User: The target is a bacterial acylphosphatase: MRRSGKGCCFIVKNSTTDALRVIVSGRVQGVAFRYATQEQAARLGLGGWVRNLPDGRVEAFFTGPKQALEEILAWCWSGPRLASVTKVEHEWRTAESAPGGFRITG

The starting binder is an antibody Fv: VH: QVQLQQSAAELARPGASVKMSCKASGYRFALRMLHWIKQRPGQGLEWIGYIQPLVDDIEYNQKFRDKTTLTADKSSSTAYMQLSSLTSEDSAVYYCARTDLEHRSFDYWGQGTLVTVSA VL: QAVVTQESALTTSPGETVTLTCRSSTGAVTEDHNANWVQEKPDHLFTGLIGGTSNRFPGVPARFSGSLIGDKAALTITGAQTEDEAIYFCALRYDKRTVFGGGTKLTVL

Predicted complex (target, then binder):
């Protein structure tokens, strides 16, 4: 820990980032969709989460650069090899940046 | 500016094969599906299939599965369709068309490639 | 195997409102069919108008709108113009596959 002036060069960060929420329909549960989503999100440097919904759909929330979000949206329409995606509902948002990567939450 | 530039017209004999191209510019080629559509004179549109270059997701209309082969080259932003074992029924204009990212609906079309099959 | 049906021809006049329809042989057209309207003008000039049932693509004039009416998809032209004379195709999506309607030739007199 340095003794240099505590207020010097200290910036209170309050950053936001682009975000994308999707709901994916089709044969999308039981086909490794959540695992594949986590793998793609990691490759693209995206934060957020993915979960199975009780009605058989998959819901995901991604945070990061707009170009990476566009790429994950395109990927969601195809999914992993065993999936058969019939619909992707989407919502563009902003979110507060947070450390923590991408998680499967349910 | 989005543009889909298709290759020149083809004149071919029955039994031959032709391969046409669709060169994309003005957008990220790998992220959008590219579809192929057939239009015979005086007739409507028949959907042939699509390729999604990001993961090579390919789907064919069953009618064309043994007739057509779809490929893409991401490095040149070019999609290809090969028609094999040509007959007079293959004489048509063939279009490539892109879909939008969010709804997968056709937004931009190429100018078409005329294929004429004659003995 | 789905069949998509459109009126073969319609005639309207400049300033009038005209509605083109798109029916599925499998039943009612829903949002999942992702109704998509495409305009063909002379010399094979194809332009997308509407995707996702009602979403107008950039640059498409506001007089074009898409909707579901009853069990059909619909394209409405409010205040038709002479340059709207064209053939209009609808496309419906069934899972990963697309089926085009036969097209409607719109004449504006």
């Amino acid at each position: 820990m340095r003794r240099s002036g505590k207020g010097c060069c200290f910036i209170v960060k309050n950053s936001t980032t682009d975000a994308l929420r999707v709901i994916v329909s089709g044969r999308v549960q039981g086909v490794a969709f959540r695992y594949a989503t986590q793998e793609q999100a990691a490759r693209l440097g995206l934060g957020g989460w993915v979960r199975n919904l009780p009605d058989g759909r998959v819901e995901a929330f991604f945070t990061g650069p707009k170009q990476a979000l566009e790429e994950i949206l395109a990927w969601c329409w195809s999914g992993p090899r065993l999936a058969s995606v019939t619909k992707v509902e989407h919502e563009w948002r902003t979110a507060e940046s947070a450390p923590g990567g991408f998680r499967i939450t349910g | 500016q989005v543009q889909l530039q298709q290759s020149a017209a083809e004149l071919a004999r029955p039994g031959a094969s032709v391969k046409m191209s669709c060169k994309a510019s003005g957008y990220r080629f790998a992220l959008r599906m590219l579809h192929w559509i057939k239009q015979r004179p005086g007739q409507g549109l028949e959907w042939i299939g699509y390729i999604q270059p990001l993961v090579d997701d390919i789907e064919y209309n069953q009618k064309f599965r043994d007739k057509t082969t779809l490929t893409a080259d991401k490095s040149s932003s070019t999609a290809y369709m090969q028609l094999s074992s040509l007959t007079s029924e293959d004489s048509a204009v063939y279009y490539c068309a892109r879909t939008d990212l969010e709804h997968r609906s056709f937004d931009y079309w190429g100018q078409g490639t005329l294929v004429t099959v004659s003995a | 195997q789905a069949v998509v049906t459109q009126e073969s021809a319609l005639t309207t006049s400049p300033g009038e409102t005209v509605t083109l329809t798109c029916r599925s042989s499998t039943g009612a057209v829903t949002e999942d069919h992702n109704a998509n309207w495409v305009q063909e003008k002379p010399d094979h000039l194809f332009t997308g108008l509407i995707g996702g049932t009602s979403n107008r693509f950039p640059g498409v004039p506001a007089r074009f709108s898409g909707s579901l009416i009853g069990d059909k998809a619909a394209l409405t032209i409010t205040g038709a113009q002479t340059e709207d004379e064209a053939i209009y195709f609808c496309a419906l999506r069934y899972d990963k596959r697309t089926v085009f309607g036969g097209g409607t030739k719109l004449t504006v007199l």

Where does it sit?

Expert: It is modelled against a target helix that includes Glu70 to Ser78, the loop residue Ser84, and strand residues from Val85 to Trp92. All structures and binding effects here are computed, not measured. Numbering is sequential along each chain rather than by an antibody scheme. Binder residues are marked VH or VL, and unmarked ones are the target's. Each trial mutates the parent, the best design so far.

User: Does VH E102L improve binding, or is it a liability?

Expert: It's a predicted liability. In CDR-H3, VH Glu102 lies against His90 and hydrogen-bonds to Trp92. Leucine touches both rings but cannot form that bond, and VH Leu54 loses contact with Ala74. Either loss may contribute.

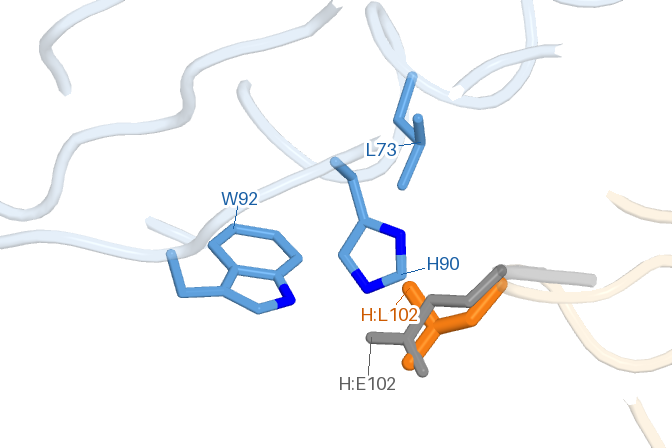
VH E102L beside Leu73, His90 and Trp92, with the old side chain gray, the new one orange and target residues blue. These views use one predicted model apiece and draw its polar contacts as dashes; the text follows the consensus of the predictions, so the two can differ.

User: What does VH L54F do to affinity?

Expert: It sharply reduces predicted affinity. VH Leu54, in CDR-H2, fits against Glu71, Ala74 and Trp75. Phenylalanine loses Ala74, and the binder shifts, perhaps to accommodate the ring. VL Asp95 gains a hydrogen bond to Ser84, but the Trp92 bond and the salt bridge from VL Asp32 to Lys87 disappear.

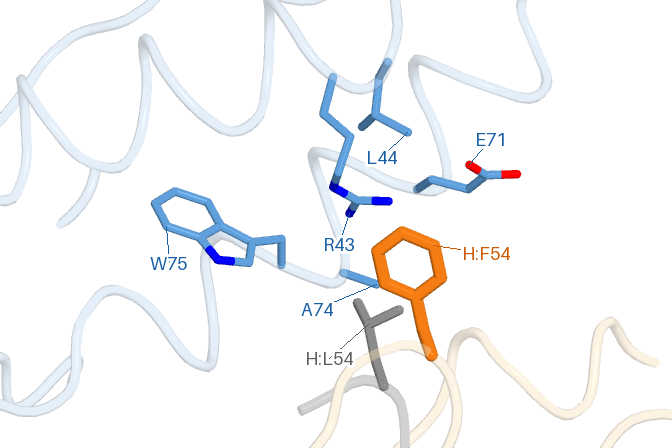
VH L54F with Arg43, Leu44, Glu71, Ala74 and Trp75.

User: Does VH L31N reduce the hold on the target?

Expert: No, the predicted hold is about the same. VH Leu31, in CDR-H1, touches Glu70, Glu71 and Ala74, while asparagine keeps only Glu71. The other two contacts appear dispensable here, though the parent keeps leucine.

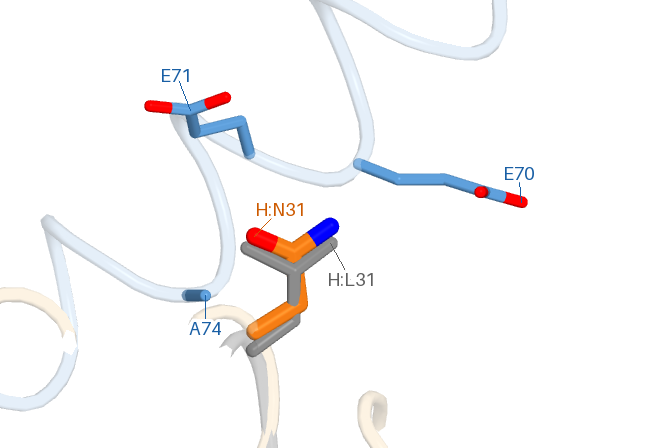
VH L31N with Glu70, Glu71 and Ala74.

User: Is VH R104K an improvement or a liability?

Expert: Neither; it's predicted to be neutral. VH Arg104, in CDR-H3, rests against Trp77, whereas lysine keeps the charge but finds no lasting contact. This particular contact with the indole seems to add little.

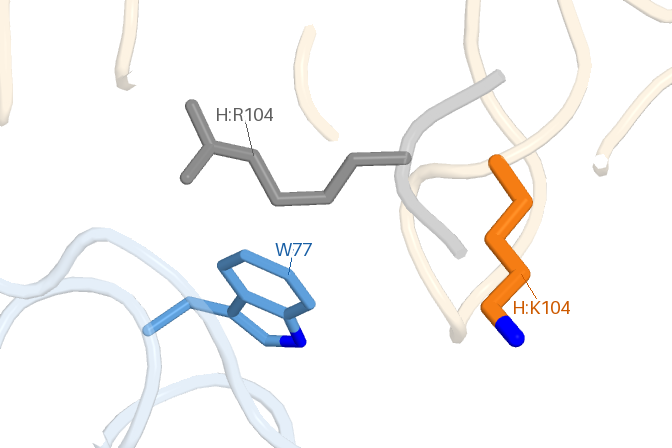
VH R104K beside Trp77.

User: How does VH L31Y affect affinity?

Expert: It reduces computed affinity. Tyrosine keeps Glu71 but trades Glu70 and Ala74 for Leu44. VH Met33 gains contact with Trp77 and VL Lys96 with Ser84, while VH Leu54 leaves Ala74. Since asparagine sheds the same two helix contacts harmlessly, the ring's bulk is the likelier problem.

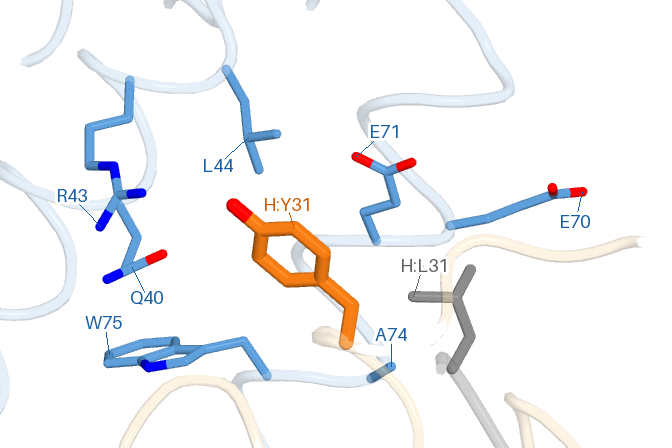
VH L31Y with target residues including Leu44, Glu70, Glu71 and Ala74.

User: Does VL D95N loosen the hold?

Expert: No, the modelled hold is essentially unaffected. VL Asp95, in CDR-L3, only grazes Thr86. Asparagine removes the charge and settles against that threonine without an evident benefit, so aspartate stays.

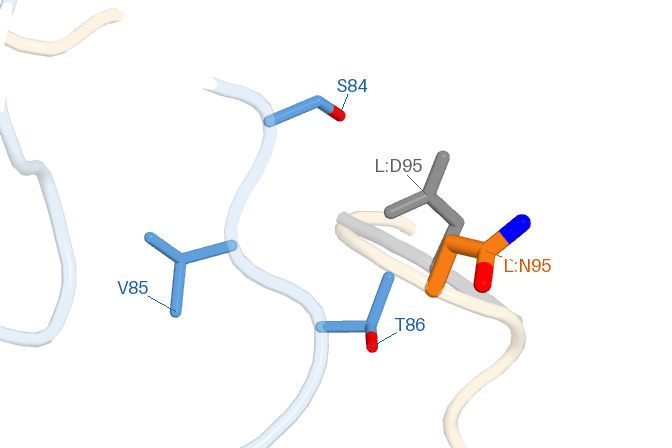
VL D95N with Ser84, Val85 and Thr86.

User: Does VL K96A help binding or hurt it?

Expert: It's predicted to hurt badly. VL Lys96, in CDR-L3, merely brushes Ser84 and Val85. Alanine has no stable contact, while VH Glu102 gains packing against Trp92. These contacts don't explain so large a loss; lysine's charge or its support of the loop may matter.

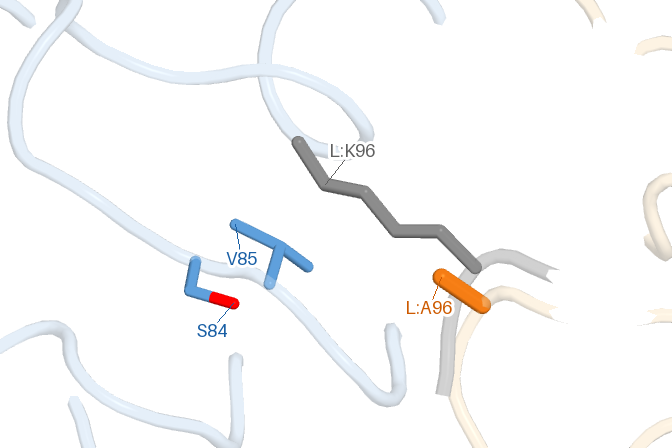
VL K96A with Ser84 and Val85.

User: What happens to affinity with VH L54Y?

Expert: Predicted affinity falls. Tyrosine keeps Glu71 and Trp75 and adds hydrogen bonds to Arg43 and Glu71, but both this position and VH Leu31 lose Ala74. The new polar bonds apparently cannot replace a close fit against the helix.

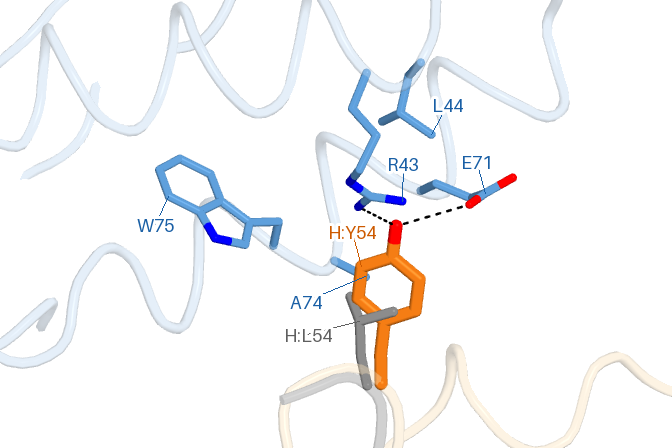
VH L54Y with Arg43, Leu44, Glu71, Ala74 and Trp75.

User: Does VH L54V weaken the hold?

Expert: Yes, the expected hold is weaker. Valine reaches only Glu71, though VH Val55 picks up Trp75. The salt bridge from VH Arg28 moves from Glu71 to Glu70, and the Trp92 hydrogen bond is lost. Valine and both aromatics all give up Ala74, suggesting that leucine's length and shape suit this spot.

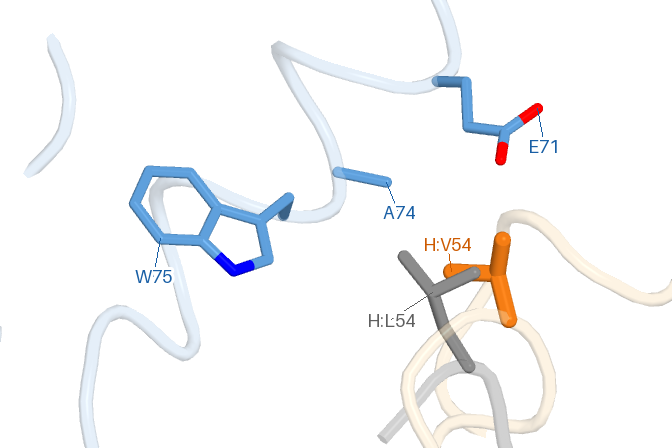
VH L54V with Glu71, Ala74 and Trp75.

User: Does VH Q52N improve binding, or is it a liability?

Expert: It improves predicted binding and is carried into the parent. VH Gln52, in CDR-H2, hardly meets Ala74 and Ser78. Asparagine, one methylene shorter, hydrogen-bonds to Ser78 and the Ala74 backbone, and VH Met33 comes against Trp77. The shorter side chain probably places its amide better.

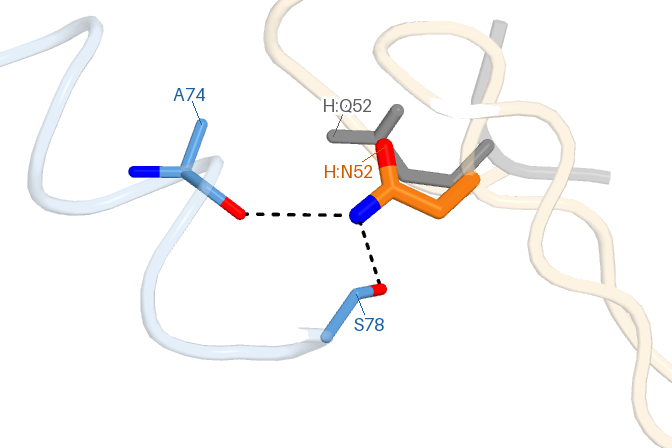
VH Q52N with Ala74 and Ser78.

User: What does VH M33F do to affinity?

Expert: It raises predicted affinity, so the parent now carries VH M33F/Q52N. Methionine and phenylalanine both lie against Trp77 from this CDR-H1 position. With the partner unchanged, the gain may come from a rigid, flat ring matching the indole better than a flexible chain does.

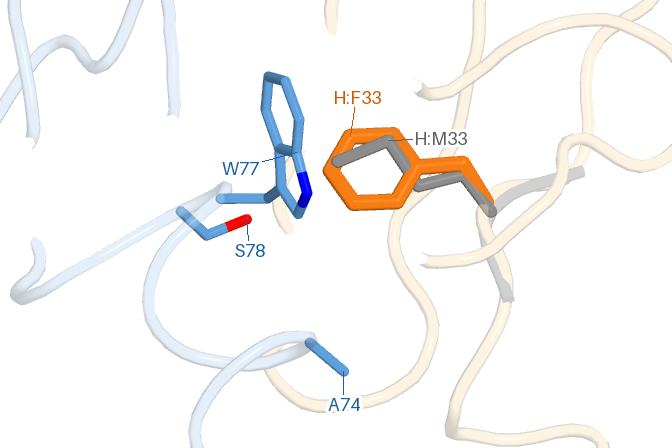
VH M33F with Ala74, Trp77 and Ser78.

User: Does VL R93Y reduce the hold?

Expert: Yes, the predicted hold is greatly reduced. VL Arg93, in CDR-L3, lies against Trp77. Tyrosine instead touches Thr86 and hydrogen-bonds to the Val85 backbone. Arginine's flat, charged tip often pairs well with tryptophan, and the strand contacts seem a poor substitute.

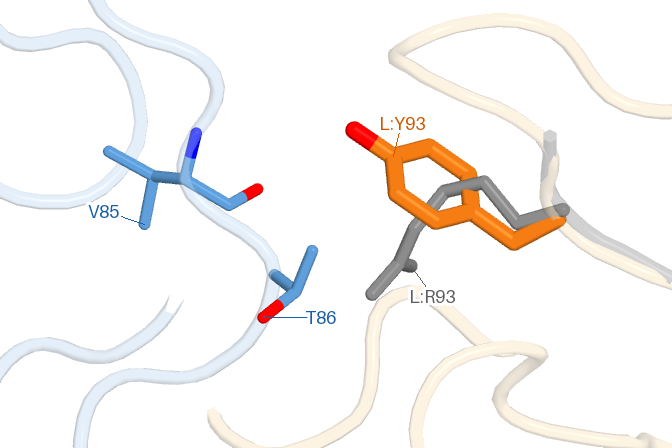
VL R93Y with Val85 and Thr86, the old binder overlaid on the new pose.

User: Does VH F33S help or hinder binding?

Expert: It's a major liability in the predictions. Serine gives up phenylalanine's Trp77 contact and finds no steady replacement. Despite some gains elsewhere, VH Asp57 loses its hydrogen bond to Ser78 and VH His103 leaves His90. Serine is probably too small to fill the space.

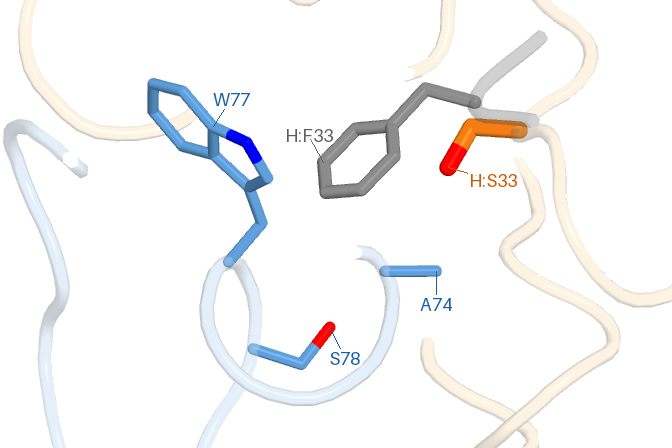
VH F33S with Ala74, Trp77 and Ser78.

User: How does affinity respond to VH F33Y?

Expert: Computed affinity drops steeply. Tyrosine hydrogen-bonds to Ser78 instead of resting on Trp77. The binder shifts, and VH Asp57 trades Ser78 for a salt bridge with Arg81. The added hydroxyl seems to redirect the ring, so being aromatic is not enough.

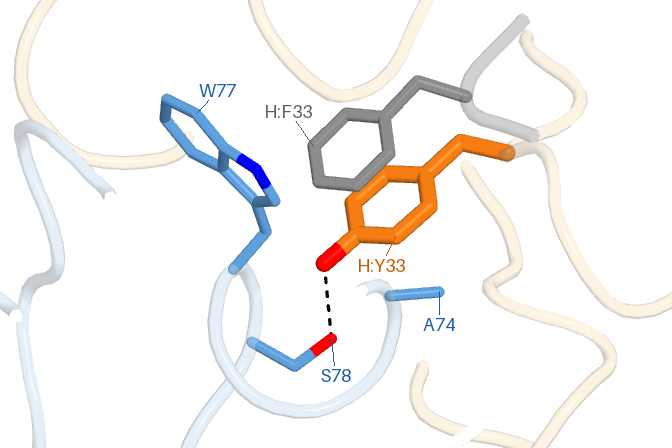
VH F33Y with Ala74, Trp77 and Ser78.

User: Does VH F33D loosen the hold?

Expert: Yes, the modelled hold is far weaker. Aspartate loses Trp77 and has no lasting partner. VH Asp57 leaves Ser78, and the VH Leu101 backbone loses its hydrogen bond to Trp77. A short, charged group likely suits this nonpolar surface poorly.

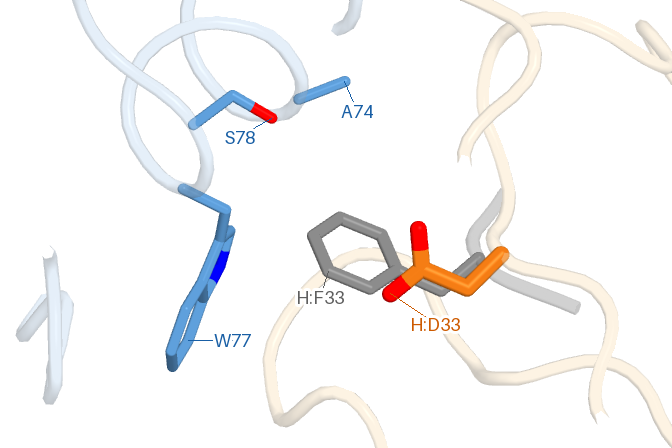
VH F33D with Ala74, Trp77 and Ser78.

User: On the current parent, is VH E102L an improvement or a liability?

Expert: Neither; it's now predicted to be roughly neutral, and it isn't kept. Leucine again exchanges the Trp92 hydrogen bond for packing and retains His90, while VH His103 loses His90. Its earlier cost therefore seems to depend on the surrounding interface.

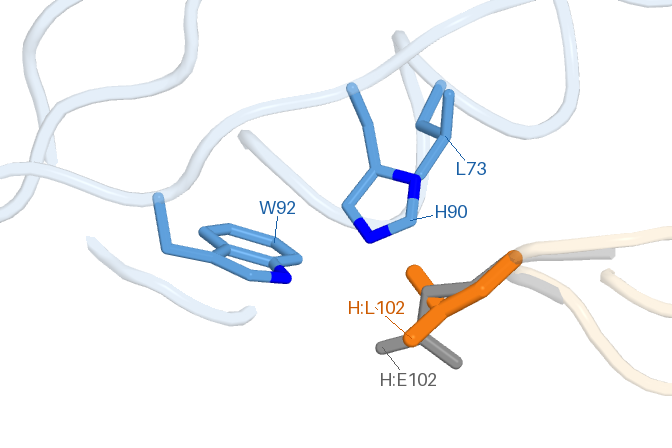
VH E102L with Leu73, His90 and Trp92.

User: What does VH V55Q do to affinity?

Expert: It greatly reduces predicted affinity. VH Val55, in CDR-H2, only skims Trp75 and Ser78. Glutamine presses against Ser78 and hydrogen-bonds to it and to the Gly79 backbone. The added contacts don't account for the loss, though stripping water from an amide can cost more than its new bonds return.

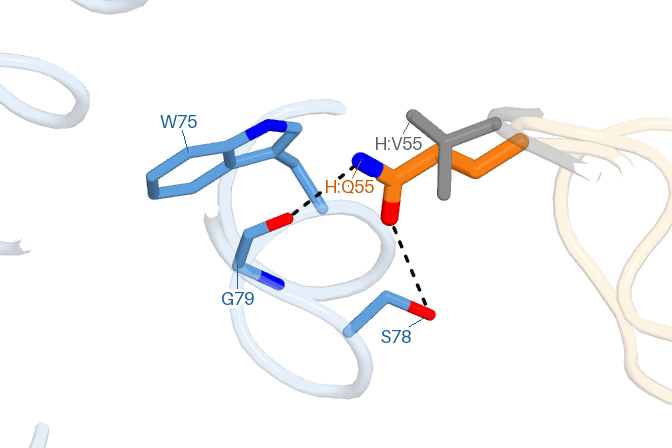
VH V55Q with Trp75, Ser78 and Gly79.

User: Does VL K96R weaken the hold?

Expert: No, the expected hold is about the same, and lysine stays. Arginine lies against Ser84, Val85 and Thr86, which lysine only brushes. Taken with the alanine result, this suggests that a long, positive side chain matters more than closer packing.

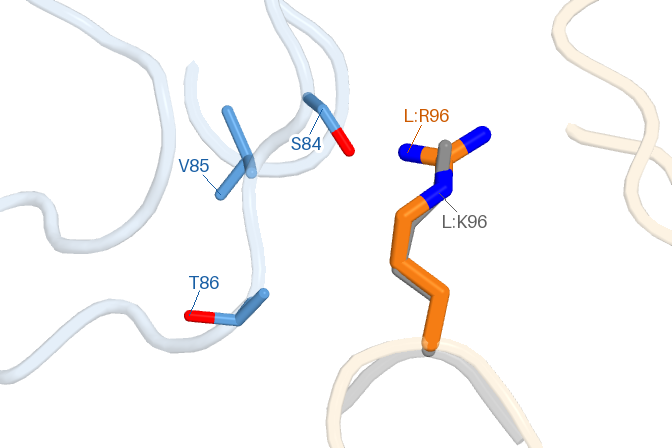
VL K96R with Ser84, Val85 and Thr86.

User: Which design comes out best?

Expert: VH M33F/Q52N, which has a confidently modelled interface and is predicted to bind far better than the start: VH: QVQLQQSAAELARPGASVKMSCKASGYRFALRFLHWIKQRPGQGLEWIGYINPLVDDIEYNQKFRDKTTLTADKSSSTAYMQLSSLTSEDSAVYYCARTDLEHRSFDYWGQGTLVTVSA VL: QAVVTQESALTTSPGETVTLTCRSSTGAVTEDHNANWVQEKPDHLFTGLIGGTSNRFPGVPARFSGSLIGDKAALTITGAQTEDEAIYFCALRYDKRTVFGGGTKLTVL

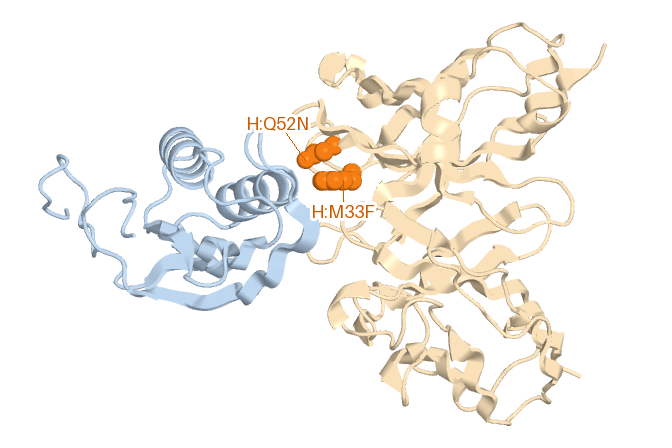
The whole complex, with the target pale blue, the binder pale orange and the VH M33F/Q52N side chains as orange spheres.

User: What does this target want from a binder?

Expert: The predictions favor a close fit around Ala74, Trp77 and Ser78. Trp77 takes a nonpolar ring from VH Phe33, packing from VL Arg93 and a backbone hydrogen bond from VH Leu101. Ser78 takes short polar partners, VH Asn52 and VH Asp57, while Ala74 and Trp75 suit the medium-sized aliphatic VH Leu54. Salt bridges from VH Arg28 to Glu71 and VL Asp32 to Lys87 complete the site, though no trial tests them directly.

The predictions also favor keeping VH Val55 over glutamine, and a long, positive side chain at VL 96. They disfavor serine, aspartate or tyrosine at VH 33, aromatics or valine at VH 54, and tyrosine at VH 31 or VL 93. Above all, they argue against gaining a hydrogen bond at the expense of packing on the helix.